Designing a minibinder for an Acidothermus anti-sigma-factor antagonist

Target, the anti-sigma-factor antagonist from Acidothermus (possibly one domain of it): MTTMTADSLGSVSTTVLADGIVVRLGGSLDAASLPELRAALLTERPEGRDDVLVDASRVTEVHERALAILVAAVSWAEQTGGRLQFAAMSPALAETARYFAVHDLLPLLPGPGGRAERAALTVAGDGC

Starting binder, 87 residues: MSEAIELYEEMLELVFEAIREGKVKNAKAARRLLELLRFLLVPGNDEESKRKMREFEKVLREIFGDEAERYIRTLRRIARAKEEEAR

Backbone model:
């Protein structure tokens, strides 16, 4: 039996863009991850960086306190004039959010009607 | 970070604990509670905020009965923090 030790330590990384930030989450978001999560998601942002895009496709586990930060961060972005959206959610995050009845409070980038659709509409021409 | 956001996070943790412990009977009630809680953070219409606060306390009592007081105490702290930030 080959046993592969997958170390699913939580990770938080931030990429700063001209008009926002991208936050990548991975692994197990537990008590050790909370300071990094708060720093990335619940801190005051420089002017002009109001939009937050979260890629949570590699999250393997979400503890309750990390989930609370994610939900609070959505409201914080709105309160500061921006918007936080998820580009992707892992099944683990989606299932946990559903269990705690907050899945509707975590905006996933939609096909139609989202910021991605708006960006597509501003691409030059009526391209195909 | 505003004090209201910190208290909102704390309230979310309390609600999640209640769900895990089976104190919230159904997802619809939990969803209603969380929607009301999020409303408290929107910069405010004083009259609508007062009406929503009373509705929120009512919903907390319906869900938690005699145990509602600790949640209501946290809720009132959020309202105070929000009023201070509006000054």
């Amino acid at each position: 039996m080959t046993t592969m030790t997958a170390d699913s330590l939580g990770s938080v990384s931030t990429t700063v863009l001209a008009d926002g930030i991208v936050v990548r989450l991975g692994g197990s978001l537990d008590a050790a991850s909370l300071p990094e999560l708060r720093a990335a998601l619940l801190t005051e942002r420089p002017e002009g960086r109001d939009d937050v895009l979260v890629d949570a496709s590699r999250v393997t586990e979400v503890h309750e306190r990390a989930l609370a930060i994610l939900v609070a961060a959505v409201s914080w972005a709105e309160q500061t004039g921006g918007r936080l959206q998820f580009a992707a959610m892992s099944p683990a995050l989606a299932e946990t959010a559903r269990y705690f009845a907050v899945h509707d409070l975590l905006p996933l980038l939609p096909g139609p009607g989202g910021r991605a659709e708006r960006a597509a509409l501003t691409v030059a021409g009526d391209g195909c | 970070m505003s004090e209201a956001i910190e208290l909102y996070e704390e309230m979310l943790e309390l609600v999640f604990e209640a769900i895990r412990e089976g104190k919230v009977k159904n997802a619809k009630a939990a969803r209603r509670l969380l929607e009301l809680l999020r409303f408290l953070l929107v910069p405010g219409n004083d009259e609508e905020s007062k009406r929503k606060m009373r509705e929120f306390e009512k919903v907390l009592r319906e869900i938690f009965g005699d145990e509602a007081e600790r949640y209501i105490r946290t809720l009132r702290r959020i309202a105070r923090a929000k009023e201070e930030e509006a000054r």

Every structure and outcome here reflects a computer prediction of the interface, and none is a lab measurement.

Step 1. The I19K variant is assessed here, and its predicted binding is weaker than that of the starting binder, which remains the working design. Ile19, in the binder's first helix, rests against target Phe100. Lysine keeps that contact and reaches target Tyr99, while binder Tyr8 gains a hydrogen bond to target Ser75. Even so, a charged side chain probably suits this aromatic patch less well than a hydrophobic one.

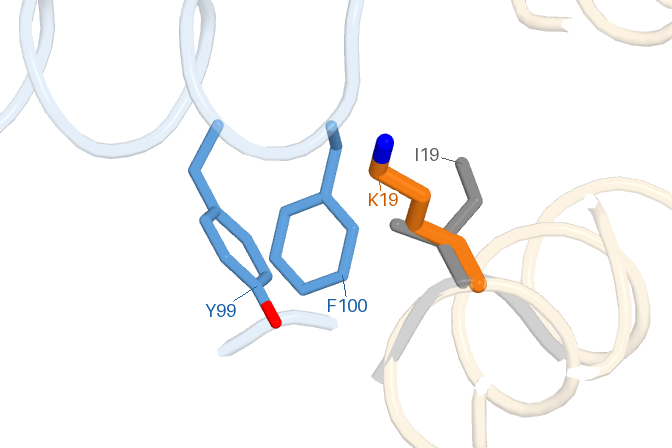
I19K beside target Tyr99 and Phe100, with the old side chain in gray, the new one in orange and target residues in blue. Throughout, dashed lines are the polar contacts of just the one model drawn; a bond that most other predictions lack is treated as absent in the text.

Step 2. As for R20H, the binder is predicted to bind far worse. Arg20, also in helix 1, lies against target Glu64 and Phe100 and forms a salt bridge with Glu64. The variant cannot be placed reliably, so its contacts are unknown. A short, stiff ring may be unable to follow the path of arginine's long chain.

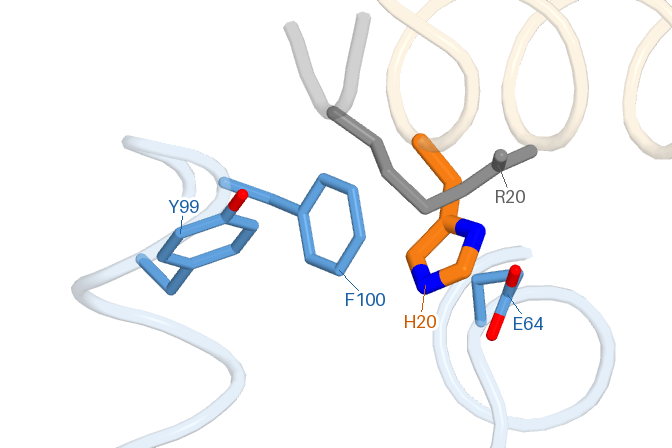
R20H with target Glu64, Tyr99 and Phe100.

Step 3. Swap in R38H and the expected result is a weaker binder. The binder's Arg38, in helix 2, only grazes target Ser75 and Leu105. Histidine sits against Ser75 and hydrogen-bonds to it and to target Glu78. These contacts look favorable and don't explain the decline.

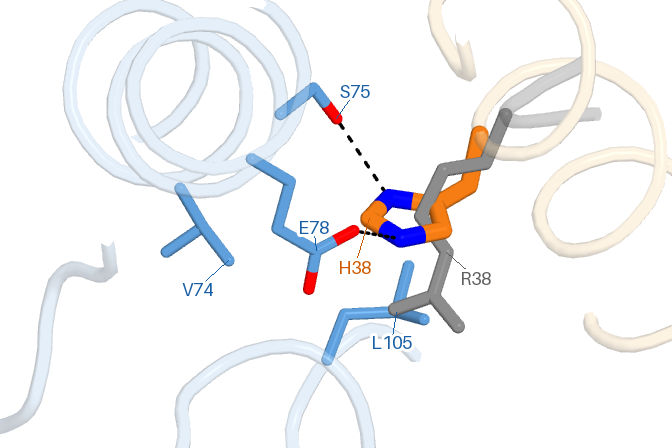
R38H with target Val74, Ser75, Glu78 and Leu105.

Step 4. The variant combining E13A, F16W and E85D is set against the working design, and its modelled binding is far inferior. In helix 1, Glu13 forms a salt bridge with target Arg65, and Phe16 nestles among target Glu64, Leu67, Ala68, Phe100 and Val102. Glu85, in helix 4, has no steady contact. No dependable complex emerges. Losing the charge pair or crowding the pocket with tryptophan could each be responsible.

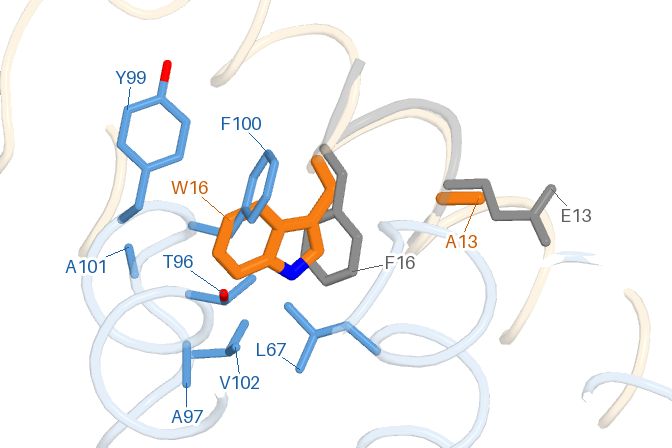
F16W and E13A laid onto the earlier pose, with target residues including Leu67, Phe100 and Val102.

Step 5. Introducing S2V, E9S and R20N lowers the predicted affinity and leaves the placement uncertain. Ser2, in the binder's opening loop, just brushes target Trp76. Glu9, in helix 1, pairs with the target's Arg38 and touches its Ala68 and Ile69. Serine at 9 and asparagine at 20 are short and neutral, so neither can keep its predecessor's salt bridge, but the swaps can't be judged separately.

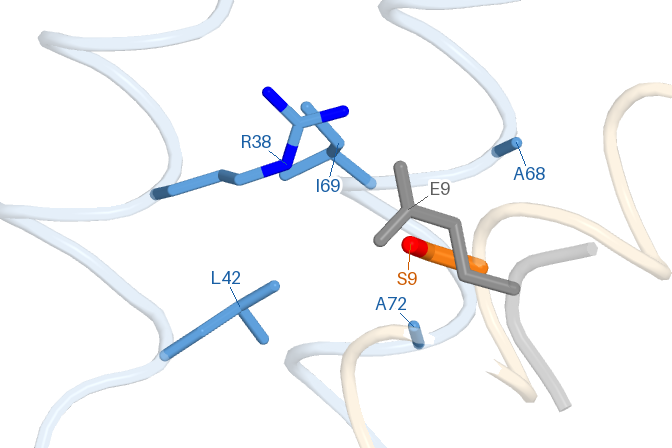
E9S with target Arg38, Leu42, Ala68, Ile69 and Ala72.

Step 6. With R20M, computed binding is about preserved, and the working design stays as it is. Methionine gives up the salt bridge but still lies along target Glu64 and Phe100. Taken with histidine's result, this suggests that a long, flexible chain with a greasy surface matters more here than positive charge.

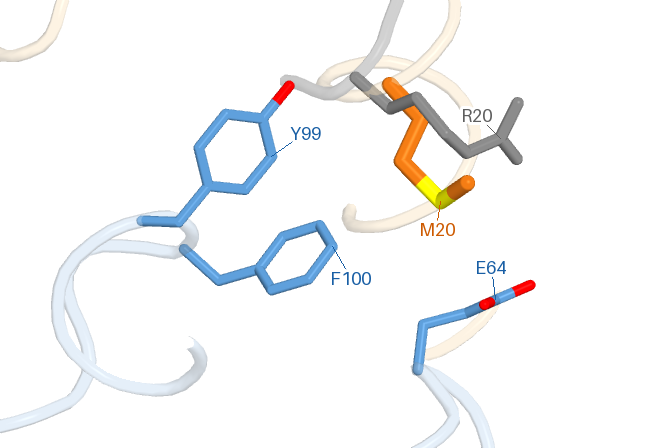
R20M with target Glu64, Tyr99 and Phe100.

Step 7. Next comes L12V, whose predicted binding is far weaker than the working design's. Leu12, in helix 1, covers target Ala68, Val71 and Ala72, and the valine variant finds no trustworthy placement. Those small side chains likely leave a hollow that leucine fills and valine can't reach. Valine is also a poorer helix former.

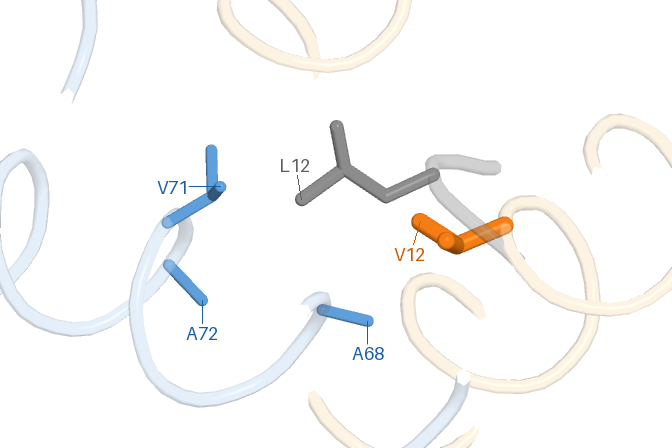
L12V with target Ala68, Val71 and Ala72.

Step 8. As for M1K, the modelled binder binds about as well as before, and the swap isn't kept. Met1 leans on target Leu42, whereas lysine only skims target Glu44 and Trp76. The hydrophobic contact at this loose end seems to be worth little.

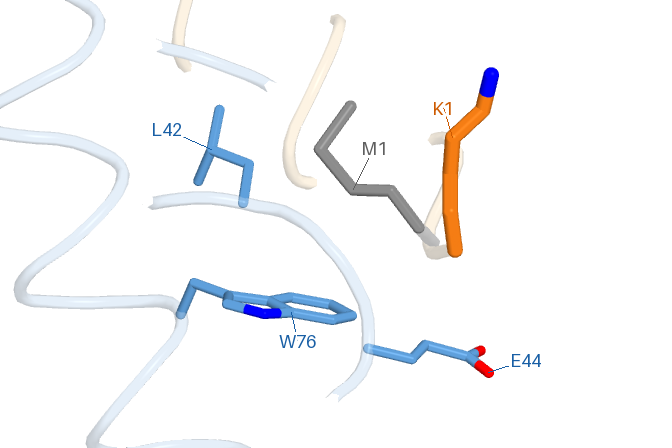
M1K with target Leu42, Glu44 and Trp76.

Step 9. Swap in S2V, I5V and R38H together and the binder is predicted to be weaker. Val2 brushes target Trp76, as serine does. Val5, in helix 1, keeps isoleucine's contact with Trp76 and picks up target Leu42, which binder Met1 loses. His38 now merely grazes target Ser75. R38H is unfavorable alone, so it may account for the drop without either valine being at fault.

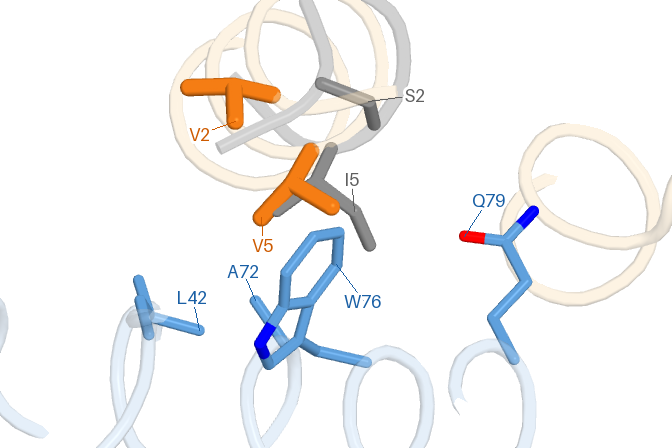
I5V and S2V with target Leu42, Ala72, Trp76 and Gln79.

Step 10. Set against the working design, S2I is essentially indistinguishable in predicted binding and is left out. Isoleucine trades serine's faint contact with target Trp76 for equally faint ones with Leu42 and Glu44, and binder Met1 again leaves Leu42. This position is probably too peripheral for extra hydrophobic surface to pay off.

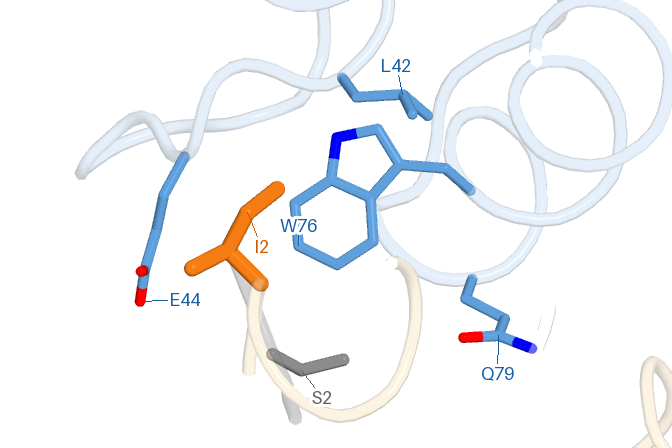
S2I with target Leu42, Glu44, Trp76 and Gln79.

Step 11. Introducing M1W, I5V and R20K lowers the computed affinity, and no reliable complex forms. The original residues touch target Leu42, Trp76 and the Glu64/Phe100 patch, respectively. Lysine retains the charge and much of the length at 20, valine trims position 5, and tryptophan adds bulk at the terminus. Which of these matters is unresolved.

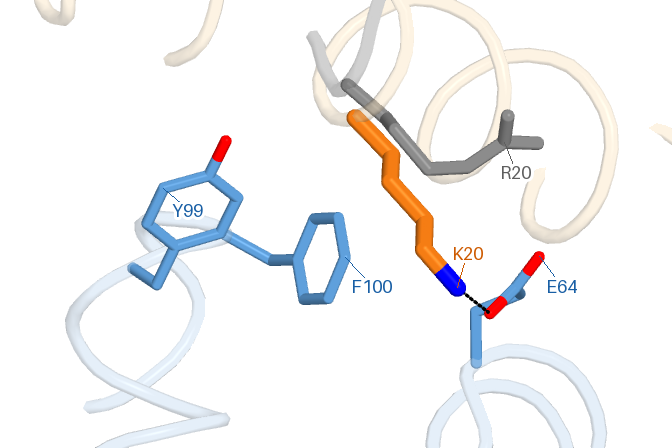
R20K with target Glu64, Tyr99 and Phe100.

Step 12. With F16Y, R20E and R38E, predicted binding is roughly preserved, but the binder sits differently. Tyr16 leaves the Phe100 pocket for target Val22, Arg24 and Asp55, hydrogen-bonding to Asp55. Glu20 grazes target Thr15 and Arg24, and Glu38 grazes target Ala87 and Pro112. In the old pose Glu20 would face the like charge of target Glu64, which may encourage the move. The tie therefore doesn't show that the original site tolerates these swaps, and they aren't kept.

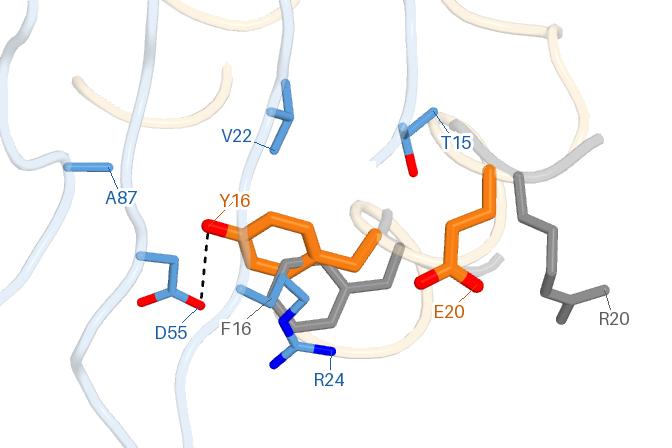
F16Y and R20E with the old binder laid onto the new pose, beside target Thr15, Val22, Arg24, Asp55 and Ala87.

Step 13. For the Y8A variant, predicted binding is much weaker than for the working design. Tyr8, in helix 1, lies over target Ala72, and with alanine the binder has no convincing placement. Removing the ring presumably uncovers that small residue, and it may also loosen the binder's own packing.

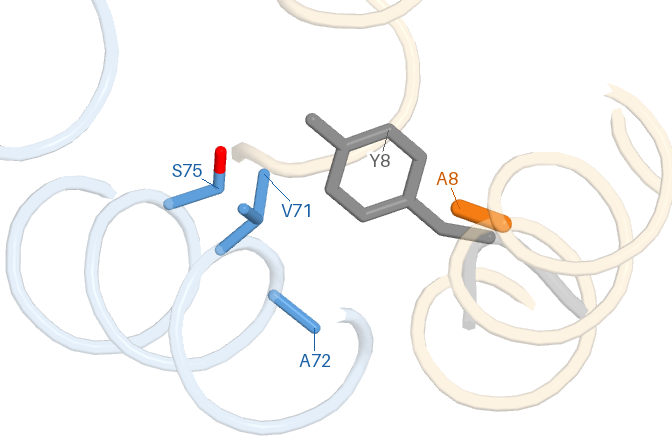
Y8A laid onto the earlier pose, with target Val71, Ala72 and Ser75.

Step 14. As for Y8H, the binder is expected to bind far worse, again with no dependable pose. Histidine offers a ring, but one smaller and more polar than tyrosine's. Both results at position 8 suggest that the surface at target Ala72 needs a large aromatic cover.

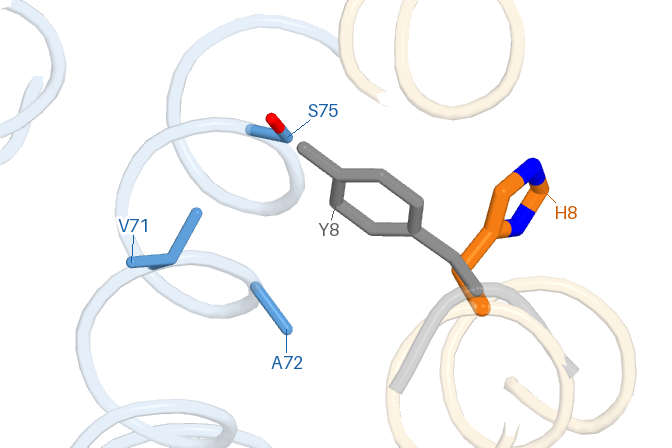
Y8H with target Val71, Ala72 and Ser75.

Step 15. Swap in A27Q and the prediction is a far stronger binder, which becomes the working design. Ala27, in helix 2, hardly reaches target Ala101. Glutamine settles against it and hydrogen-bonds to the backbone of target Arg98 and Tyr99. These residues lie at the end of a helix, where free carbonyls are natural partners for a side-chain amide, which probably explains the gain. Farther away, binder Ile5 adds contacts with target Ser75 and Gln79.

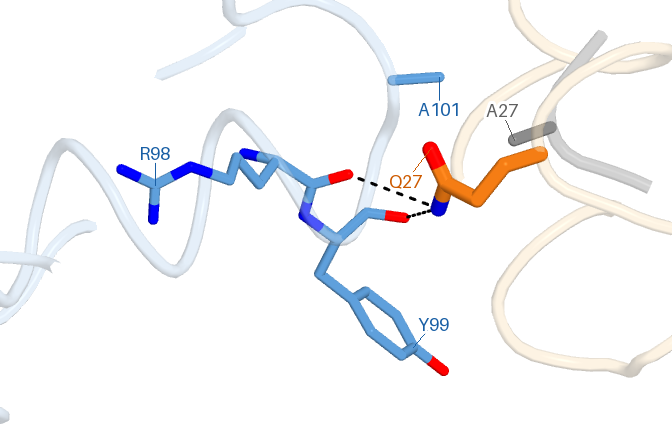
A27Q with target Arg98, Tyr99 and Ala101.

Step 16. The F16L variant is set against the new working design, and its computed binding is far inferior. Leucine holds on to target Glu64 and Phe100 but loses Leu67, Ala68 and Val102. Binder Ile5 and Tyr8 also lose touch with target Ser75, and Ile5 with Gln79. Hydrophobicity alone seems insufficient: phenylalanine's ring apparently fills the pocket and helps seat the whole helix.

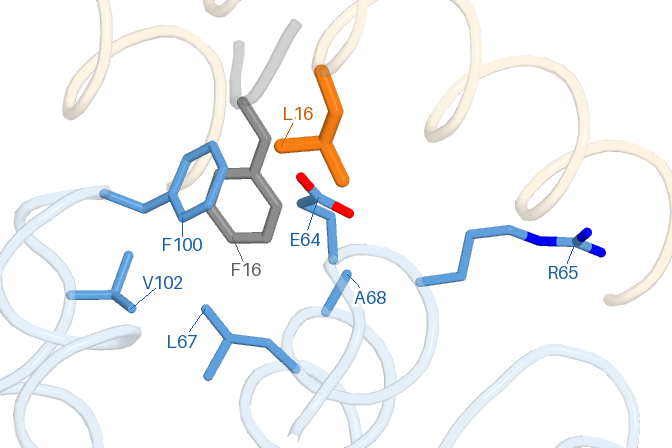
F16L with target Glu64, Arg65, Leu67, Ala68, Phe100 and Val102.

Step 17. Introducing E13R, F16R and L34A sharply lowers the predicted affinity, with no reliable placement. Arg13 would face the like charge of target Arg65, and Arg16 would bring a charge into a largely hydrophobic pocket. In helix 2, Ala34 lacks the bulk that leucine sets against target Ala101 and Val102. Any of these could contribute.

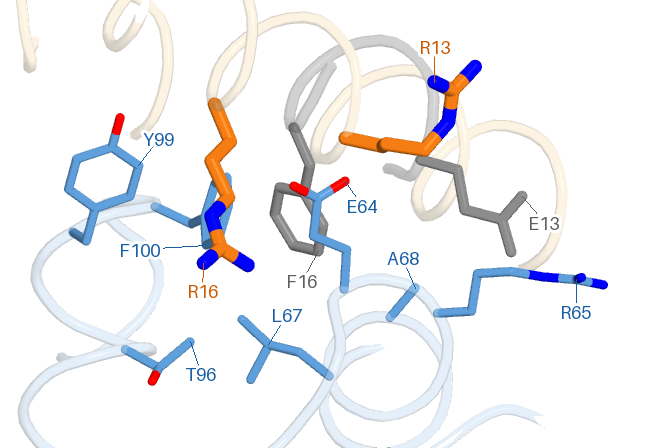
F16R and E13R laid onto the earlier pose, with target residues including Arg65, Leu67 and Phe100.

Step 18. With R31E, L34F and L41F, all in helix 2, modelled binding is enhanced, and this becomes the working design. Phe34 keeps leucine's contacts with target Ala101 and Val102, and Phe41 grazes target Ser75 and Gln79 as leucine does. Arg31 only skims target Ala101 and Asp104, and Glu31 skims just Ala101. Binder Gln27 loses its hydrogen bond to target Tyr99. The larger rings may fit more snugly, but the contacts don't explain the gain and no single swap can be credited.

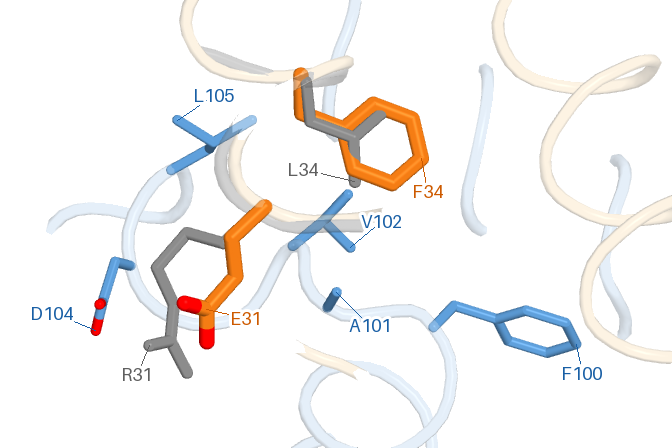
L34F and R31E with target Phe100, Ala101, Val102, Asp104 and Leu105.

Step 19. The I5F variant is assessed here, and its predicted binding is stronger than the working design's, so the swap is kept. Phenylalanine retains isoleucine's contacts with target Ser75, Trp76 and Gln79 and extends to Ala72, while binder Tyr8 gains a hydrogen bond to Ser75. The broad ring likely covers more of this helix face and suits the aromatic Trp76.

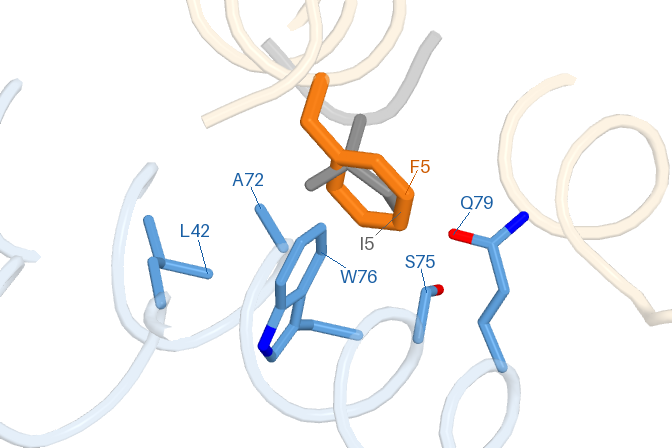
I5F with target Leu42, Ala72, Ser75, Trp76 and Gln79.

The best design overall carries I5F, A27Q, R31E, L34F and L41F. It has a confidently modelled interface and is predicted to bind far better than the starting binder.

Final sequence: MSEAFELYEEMLELVFEAIREGKVKNQKAAERLFELLRFLFVPGNDEESKRKMREFEKVLREIFGDEAERYIRTLRRIARAKEEEAR

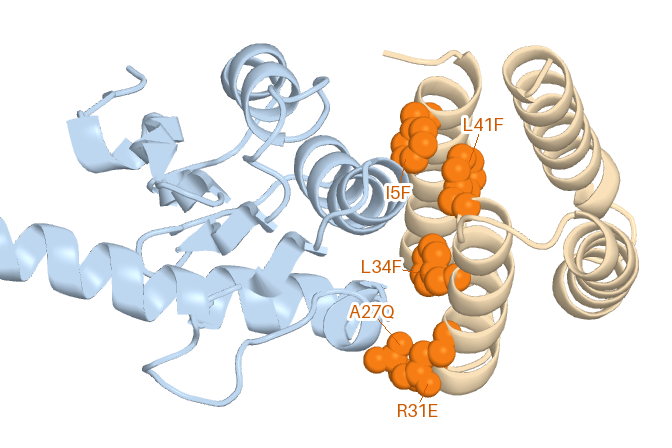
The final complex, with the target in pale blue, the binder in pale orange and side chains that differ from the start as orange spheres.

For this target, the predictions favor a first helix that lays large hydrophobic side chains along the surface from Ala68 to Trp76 and into the Phe100 pocket. On the binder, that means phenylalanine at 5, tyrosine at 8, leucine at 12, phenylalanine at 16 and isoleucine at 19. Position 20 appears to need a long chain, with arginine and methionine both serving. Binder Glu9 and Glu13 pair with target Arg38 and Arg65, though neither is tested alone.

On helix 2, the clearest preference is glutamine at 27, bonding to the target backbone at Arg98. Binder Phe34 covers target Ala101, Val102 and Leu105, and binder Arg38 ends up paired with target Glu78. Glu31, Phe34 and Phe41 are supported only as a set, and Glu31 sits near the like charge of target Asp104, so it may not be ideal.

The predictions argue against smaller side chains at binder positions 8, 12 and 16, lysine at 19, and histidine at 20 or 38. Single swaps at positions 1 and 2 make little difference.